The target is the UPF0102 protein A2390_00830 from Candidatus Liptonbacteria: MAFHLKIGKLGEELACGYLKESGYKLVERNWGKKFGEIDIIAINTSKILVFVEVKTIKVYAKSFGDNSANLLISPEDNLTKAKLIKLKKICEFYANLHPELVKDAGWRIDLVAVVVNEKKVKVRHYKNIGI

The starting binder is a 123-residue nanobody: QVQLVESGGGLAKPGGSLRLSCVATGTDGGINVMGWYRQAPGKDRELVAEIYRSGFLNYADSVKGRFTISRDDAKNAVYLQMSDLKSEDTAVYYCNIIIFRLRGLIYNISDYWGQGTRVTVSS

Predicted starting complex, target first:
């Protein structure tokens, strides 16, 4: 019953909560043009402009800390090179529109993986993905 | 301690309307999902509608176009506007909320239920 939740709608909100608790300042969400969309745009504690891709995965209830877990999940396996190229393009477009946010600190792309079971959500943050 | 208080149930005629309300107390806000379930006599409890903090809505097929869910985060309240009521809508309606609490890298998921409000649709 509780596992009916729309996982994609839940994961982005949870990723935002994690980023705020980690000291990030959220700038925008779901910013897009015809050729792509950026899930989260934030500024970290070092003033780097960070574009965050969110991936949300439901798992069997035993996967968190149970040695008998039968499902291995790597959120990185769901971000192909083609998707990263598209993401880099839209992120570069945004950065060119907002030089005041980029300045001397630059920008990067991160992945936040949200792994969900019935009772818990585990957040994994992969910084500066791709190149 | 989290408590949910439902109100607004009662008797309606076919084609009529009712508005259910639910107020959550004992939480500091931050309710991620609010919703309504119902249970007719002799049947399992089923989802009617839910609303996410983002504004995303999810309705059971049987109530789409007739029921509208909304939330008021300042009051920790969720509402169900029921229109074009049918006899098959007769049930006890339960308020549900889901709260995610972050600690370190882990969100713990808690869900809470009201005691129910009866809706009867009959001639």
């Amino acid at each position: 019953m509780a596992f009916h939740l729309k996982i994609g709608k839940l994961g982005e909100e949870l990723a935002c909560g994690y980023l705020k608790e980690s000291g990030y300042k959220l700038v925008e969400r779901n910013w897009g043009k015809k050729f792509g969309e950026i899930d989260i745009i934030a500024i970290n504690t070092s003033k780097i402009l960070v574009f965050v891709e969110v991936k949300t995965i439901k798992v069997y209830a035993k996967s968190f800390g149970d040695n008998s877990a039968n499902l291995l999940i790597s959120p990185e396996d769901n971000l192909t090179k083609a998707k990263l190229i598209k993401l880099k393009k839209i992120c570069e477009f945004y950065a060119n529109l907002h030089p005041e946010l980029v300045k001397d600190a630059g920008w990067r792309i991160d992945l936040v993986a949200v792994v969900v079971n019935e009772k818990k959500v585990k957040v994994r943050h992969y910084k500066n993905i791709g190149i | 301690q989290v408590q949910l208080v439902e109100s607004g149930g009662g008797l309606a005629k076919p084609g009529g309307s009712l508005r259910l309300s639910c107020v959550a107390t004992g939480t500091d806000g931050g309710i991620n999902v609010m919703g309504w379930y119902r249970q007719a006599p002799g049947k399992d409890r089923e989802l009617v509608a839910e609303i996410y903090r983002s504004g995303f809505l999810n309705y059971a097929d049987s109530v789409k176009g007739r029921f509208t869910i909304s939330r008021d985060d300042a009051k920790n309240a969720v509402y169900l506007q029921m229109s074009d009521l049918k006899s098959e809508d007769t049930a006890v309606y339960y308020c549900n909320i889901i709260i995610f609490r972050l600690r370190g890298l882990i969100y713990n998921i808690s869900d809470y239920w009201g005691q129910g409000t009866r809706v009867t649709v009959s001639s």

The site combines a helical face of the target, roughly Lys9 to Glu21, with the loop before it and a strand at Val121 to Val123. The nanobody's CDR2 sits near target Lys6, Lys9 and Glu13, while CDR3 covers target Leu5, Leu10, Leu14 and Tyr18 and pairs with the strand through backbone hydrogen bonds. Numbering is sequential along each chain rather than by an antibody scheme. All structures and binding effects here are computed, not measured. Each variant mutates the template, meaning the best binder so far.

The first variant carries p.Gly29Arg, p.Ile106Thr and p.Ile109Pro. Gly29 has no lasting contact, while Ile106 and Ile109 rest against target Lys120 and Lys119, respectively. With these mutations, the complex is predicted to be more stable, and the variant becomes the template. Binder Arg29 grazes target Glu21, Thr106 brushes the strand, and Pro109 has no settled partner in this model. Elsewhere, Asn32 reaches target Leu10, Phe100 meets target Ile7, and Ser54 bonds to the backbone of target Lys9. The gain may reflect a small resettling of the whole interface.

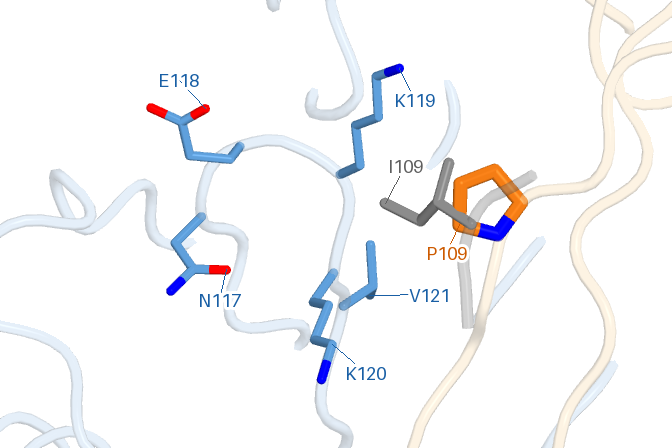
Position 109 in p.Ile109Pro, with the old side chain gray, the new one orange and target residues, including Lys119 and Lys120, blue. Here and below, any dashes link polar atoms that lie close in one sampled model; the description keeps to bonds found in a majority of the models.

Next come p.Ser54Asp, p.Phe56Tyr, p.Tyr107Glu and p.Asp111Ile. Ser54 bonds to target Lys9, Phe56 lies on target Lys6 and Lys9, and Asp111 skims target Met1. Tyr107 covers target Leu14, Val121 and Val123 and hydrogen-bonds to the backbone of Leu14 and Tyr18. This variant is predicted to bind far worse. It cannot be placed reliably on the target, but putting a carboxylate into the hydrophobic seat of Tyr107 is a plausible cause.

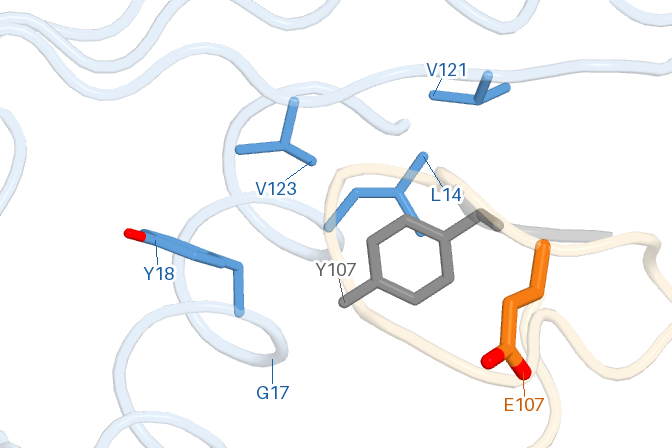
The p.Tyr107Glu mutation laid onto the template's pose, among target Leu14, Tyr18, Val121 and Val123.

Another variant combines p.Leu105Gly, p.Tyr107Phe and p.Asn108Tyr. Leu105 leans on target Tyr18, Tyr107 bridges helix and strand, and Asn108 has no regular partner. Introduced into the template, the set is a predicted setback for binding. The strand pairing survives and Tyr108 reaches target Lys120, but Gly105 leaves target Tyr18, and Phe107 lacks the hydroxyl that bonds to the helix. Binder Arg53 also loses its salt bridge to target Glu13. These losses presumably outweigh the new packing.

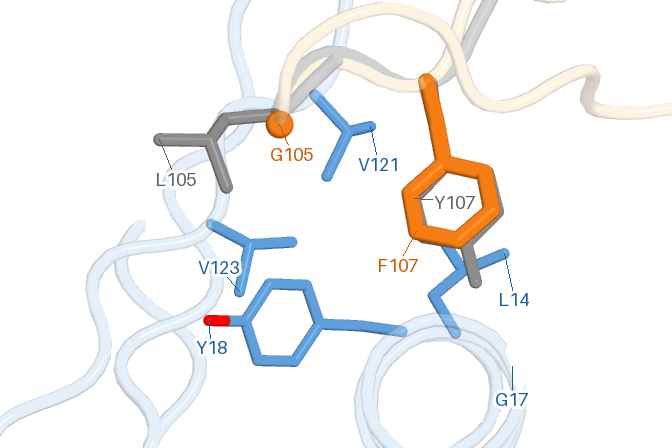
The p.Tyr107Phe and p.Leu105Gly mutations beside target Leu14, Tyr18 and Val123.

Now take p.Ile31Val, p.Arg53Asp and p.Asp111Glu. Ile31 makes no consistent contact, Arg53 forms that salt bridge with target Glu13, and Asp111 just reaches target Met1. Per the model, the combination boosts affinity, and it becomes the template. Val31 settles on target Glu13 and Leu14, Asp53 hardly meets the target, and Glu111 is free. Target Glu13 now rests against binder Tyr52 and takes hydrogen bonds from both the backbone and side chain of Ser54. That arrangement seems to repay the lost salt bridge and a few contacts shed nearby.

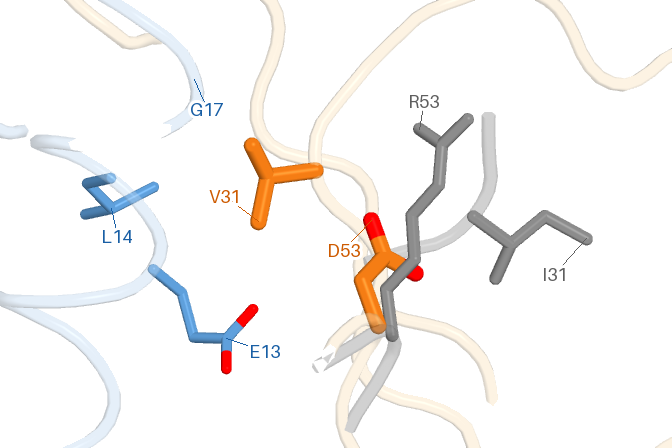
The p.Arg53Asp and p.Ile31Val mutations near target Glu13 and Leu14, with the old binder laid onto the new pose.

Of the residues changed by p.Ser54Gly, p.Leu57Thr and p.Ser110Gly, only Ser54 holds the target, through its bonds to Glu13. If these mutations are applied, binding is expected to go down. Gly54 only grazes target Glu13, and Thr57 and Gly110 add no contact. Although Asp53 moves against that glutamate, Val31 and Tyr52 come off it, suggesting a looser hold on the helix.

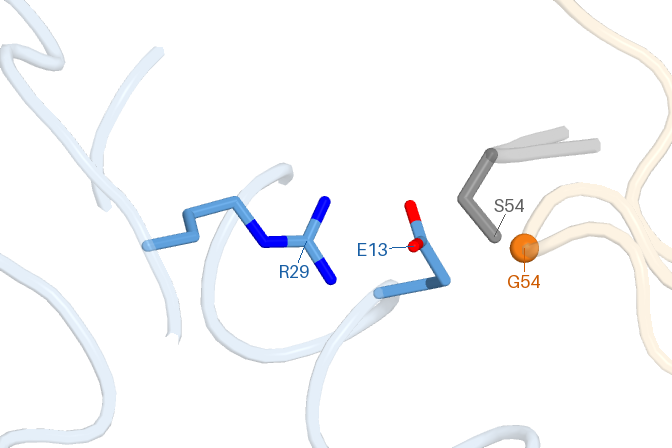
The p.Ser54Gly mutation with the target's Glu13 and Arg29.

The next set is p.Val31Ser, p.Ile98Val and p.Pro109Gln. Val31 touches target Glu13 and Leu14, Ile98 touches target Leu5, and Pro109, in this template, lies against target Met1 and Lys119. The mutations likely make a much looser binder, as modelled. Ser31 disengages, Val98 scarcely reaches target Leu5, and Gln109 keeps only target Met1. Thinning the nonpolar packing in several places at once probably accounts for the drop.

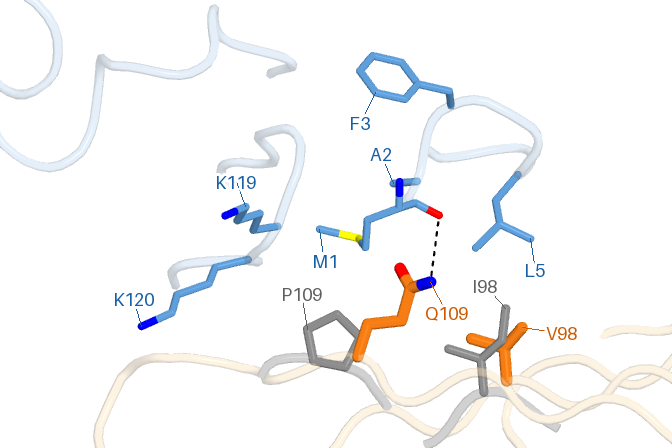
The p.Pro109Gln and p.Ile98Val mutations near target Met1, Leu5 and Lys119.

Consider p.Tyr52Arg, p.Phe100Ile, p.Leu102Ala and p.Thr106Ser. Tyr52 bonds to the backbone of target Lys6 and lies on Leu10 and Glu13, while Phe100 sits among target Leu5, Leu10, Leu14 and Val121. Leu102 meets target Tyr18 and Glu21, and Thr106 now meets target Lys120. Assuming the binder acquires all four, the predicted complex is far less stable. No dependable binding mode emerges. Smaller side chains may underfill the hydrophobic patch, and Arg52 would bring positive charge near the target's lysines.

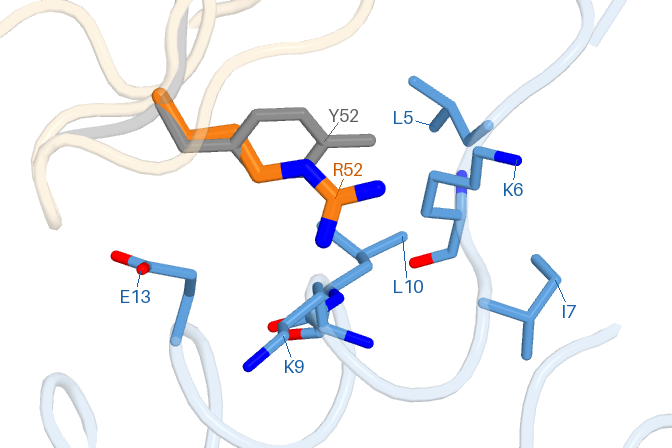
The p.Tyr52Arg mutation laid onto the template's pose, near target Lys6, Lys9, Leu10 and Glu13.

A further variant has p.Glu50Leu, p.Tyr52Glu and p.Pro109Gln. Glu50 lightly touches target His4, Leu5 and Lys6, Tyr52 holds the start of the helix, and Pro109 contacts target Met1 and Lys119. By the prediction, this one binds far worse. Its placement is too uncertain to read contacts from, though losing the Tyr52 ring and its hydrogen bond is a reasonable suspect.

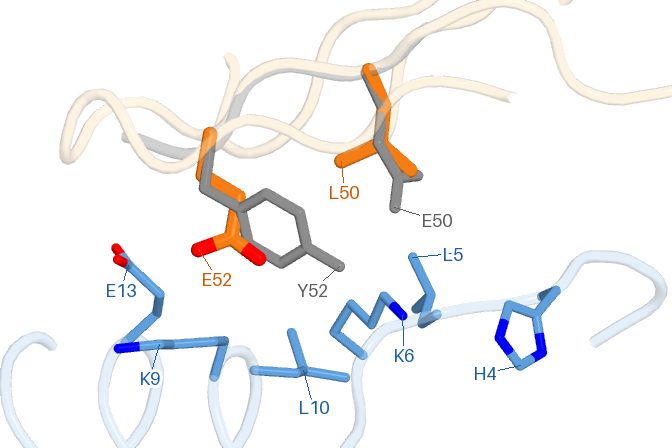
The p.Tyr52Glu and p.Glu50Leu mutations laid onto the template's pose, near target His4, Lys6 and Leu10.

Then come p.Asn32Tyr, p.Ser54Gly, p.Asn108Tyr and p.Ser110Gly. Asn32 and Ser110 have no stable partners here, Ser54 bonds to target Glu13, and Asn108 brushes target Lys120. Together they are a predicted improvement for binding, and all four pass into the template. Tyr108 lies against target Lys120, Gly54 keeps the backbone bond to target Glu13, and Tyr32 and Gly110 make no lasting contact. An aromatic ring suits the long aliphatic stem of a lysine, which may help. Yet Gly54, Tyr108 and Gly110 have each appeared in a losing variant, so context evidently matters.

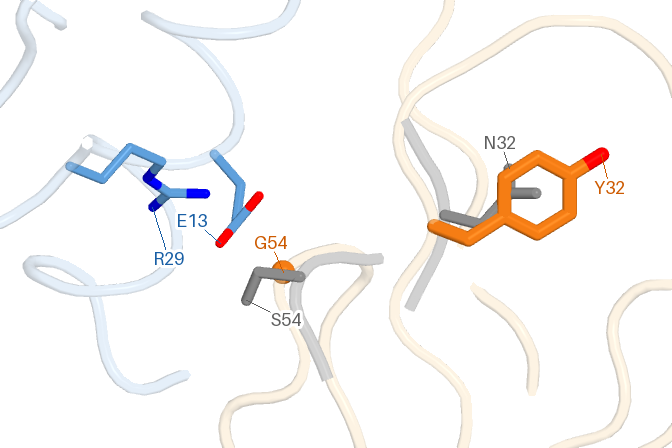
The p.Ser54Gly and p.Asn32Tyr mutations with the target's Glu13 and Arg29.

On this template we have p.Asp53Glu, p.Phe56Asp, p.Tyr107Lys and p.Tyr108Arg. Asp53 skims target Glu13, Phe56 covers target Lys6 and Lys9, Tyr107 spans target Leu14 and Val123, and Tyr108 flanks target Lys120. Per the model, affinity falls sharply, and no credible pose is found. Exchanging three interface rings for charged side chains probably removes too much packing.

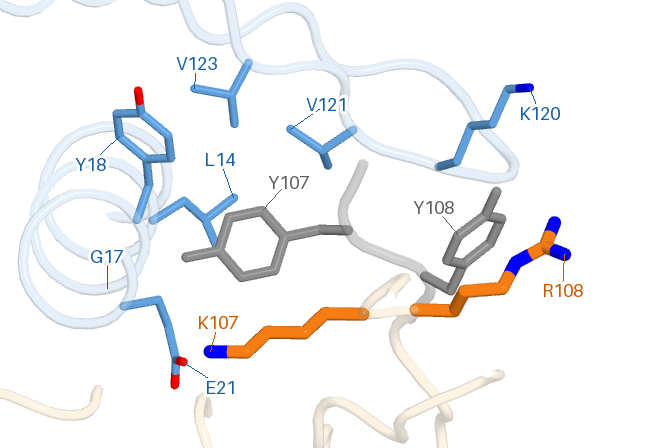
The p.Tyr107Lys and p.Tyr108Arg mutations laid onto the template's pose, near target Leu14, Tyr18 and Lys120.

The following variant brings p.Ile98Asn, p.Phe100Trp and p.Tyr108Ala. Ile98 and Phe100 share target Leu5, with the ring extending to Leu10, Leu14 and Val121, and Tyr108 rests on target Lys120. With these applied, computed binding goes down. Trp100 keeps most of the patch but loses target Leu5, while Asn98 and Ala108 fall out of contact. Letting go of these leucine and lysine contacts is the likely cost.

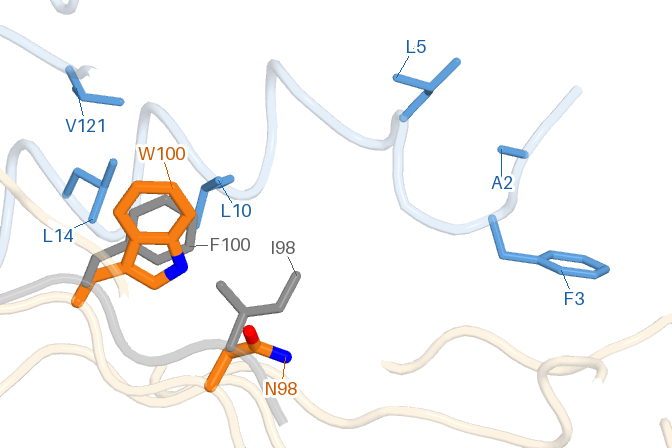
The p.Phe100Trp and p.Ile98Asn mutations beside target Leu5, Leu10, Leu14 and Val121.

Next are p.Tyr32Lys, p.Met34Arg, p.Tyr107Phe and p.Glu111Ala. Tyr32 and Met34 do not engage the target, Glu111 grazes target Ala2, and Tyr107 bonds to the helix backbone. The set is expected to make a looser binder than the template. Phe107 still packs well but cannot make those bonds, and the other new residues offer only a glancing contact from Lys32 to target Leu10. Binder Arg29 loses the salt bridge it has by now formed with target Glu21, and Gly54 releases target Glu13. Both Phe107 variants fare worse, which suggests the hydroxyl matters, though neither isolates it.

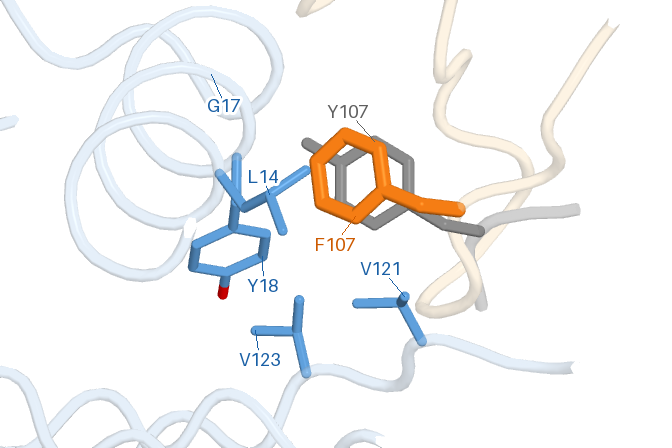
The p.Tyr107Phe mutation among target Leu14, Tyr18, Val121 and Val123.

Another combination is p.Tyr52Glu, p.Phe56Trp, p.Phe100Leu and p.Thr106Tyr. Between them, Tyr52 and Phe56 hold target Lys6, Lys9 and Leu10, while Phe100 fills the leucine patch and Thr106 touches target Lys120. With these changes the complex is predicted to be much less stable. There is no trustworthy pose to explain it, but the loss of the rings at 52 and 100 may well contribute.

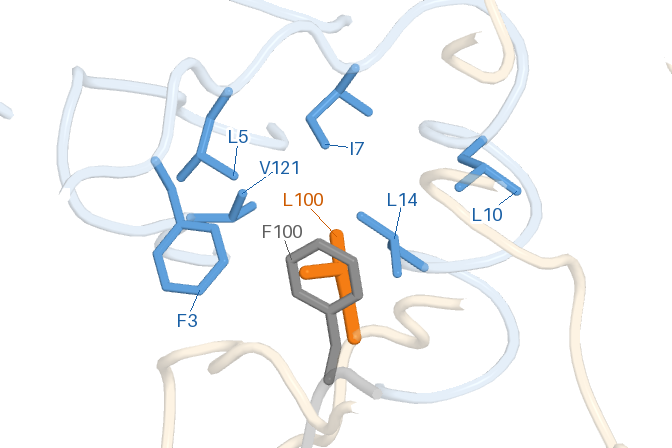
The p.Phe100Leu mutation beside target Leu5, Leu10, Leu14 and Val121.

Now consider p.Arg29Asn, p.Tyr52Arg and p.Leu102Trp. Binder Arg29 pairs with target Glu21, Tyr52 contacts target Lys6, Lys9 and Leu10, and Leu102 lies on target Tyr18 and Glu21. The variant is computed to bind far worse, with no well-defined position on the target. Every variant lacking Tyr52 behaves this way, although here the lost charge pair or the bulk of Trp102 could also be responsible.

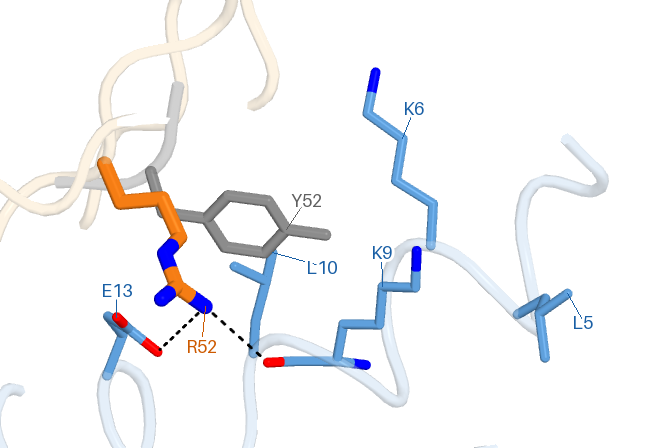
The p.Tyr52Arg mutation near target Lys6, Lys9 and Leu10.

With p.Arg29Ser, p.Asp53Met and p.Gly54Ser, the contacts in question are the salt bridge from binder Arg29 to target Glu21, the light touch of Asp53 on target Glu13, and the backbone bond from Gly54 to that same residue. The set is a modelled setback for binding. Met53 lies against target Glu13 and Ser54 adds a side-chain bond to it, but Ser29 loses target Glu21. The salt bridge appears to be worth more than those additions.

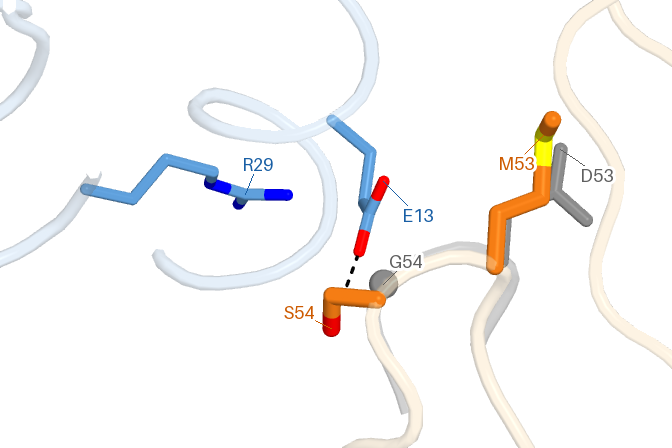
The p.Gly54Ser and p.Asp53Met mutations with the target's Glu13 and Arg29.

Take also p.Phe56Asp, p.Asn58Arg and p.Leu105Glu. Phe56 rests on target Lys6 and Lys9, Asn58 on target Lys6, and Leu105 on target Tyr18. Per the model, these mutations lower affinity. Asp56 keeps only target Lys9, Arg58 bonds to the backbone of target His4, and Glu105 stays paired with the strand but leaves target Tyr18. Gly54 also loses its bond to target Glu13. Charge seems a poor substitute for nonpolar packing here, even with an acid placed beside lysines.

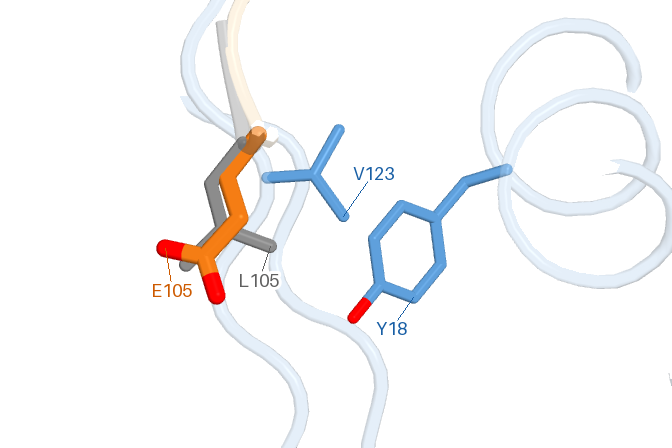
The p.Leu105Glu mutation beside target Tyr18 and Val123.

The best design overall carries p.Gly29Arg, p.Ile31Val, p.Asn32Tyr, p.Arg53Asp, p.Ser54Gly, p.Ile106Thr, p.Asn108Tyr, p.Ile109Pro, p.Ser110Gly and p.Asp111Glu. It is predicted to bind far better than the starting nanobody, and its interface is modelled with confidence.

Its sequence is: QVQLVESGGGLAKPGGSLRLSCVATGTDRGVYVMGWYRQAPGKDRELVAEIYDGGFLNYADSVKGRFTISRDDAKNAVYLQMSDLKSEDTAVYYCNIIIFRLRGLTYYPGEYWGQGTRVTVSS

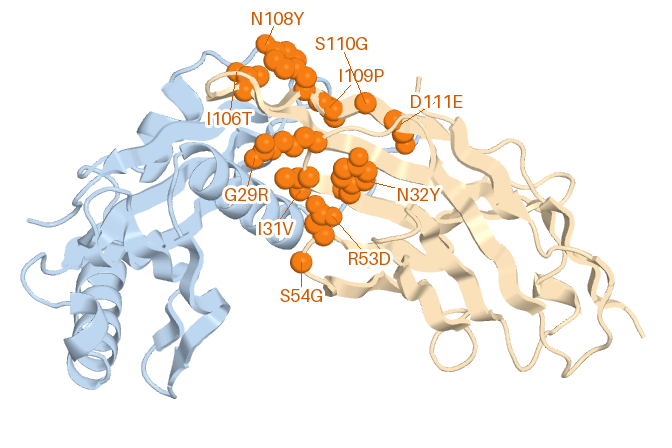
The whole final complex, with the target pale blue, the binder pale orange and side chains that differ from the start as orange spheres.

The predictions favor a binder built around aromatic side chains: Tyr52 at the start of the target helix, Phe100 on the leucine patch, and Tyr107 between helix and strand with its hydroxyl intact. Around them they favor nonpolar residues at 31, 98, 102 and 105, backbone pairing with target Val121 and Val123, and rings at 56 and 108 to lie along the target's lysines. At the acidic edge, they favor arginine at binder position 29 for target Glu21 and a backbone hydrogen bond from position 54 to target Glu13, which needs no salt bridge. Because the mutations come in groups, each preference is an inference. On that evidence, avoid trimming the hydrophobic contacts and, above all, avoid replacing the interface tyrosines with charged residues.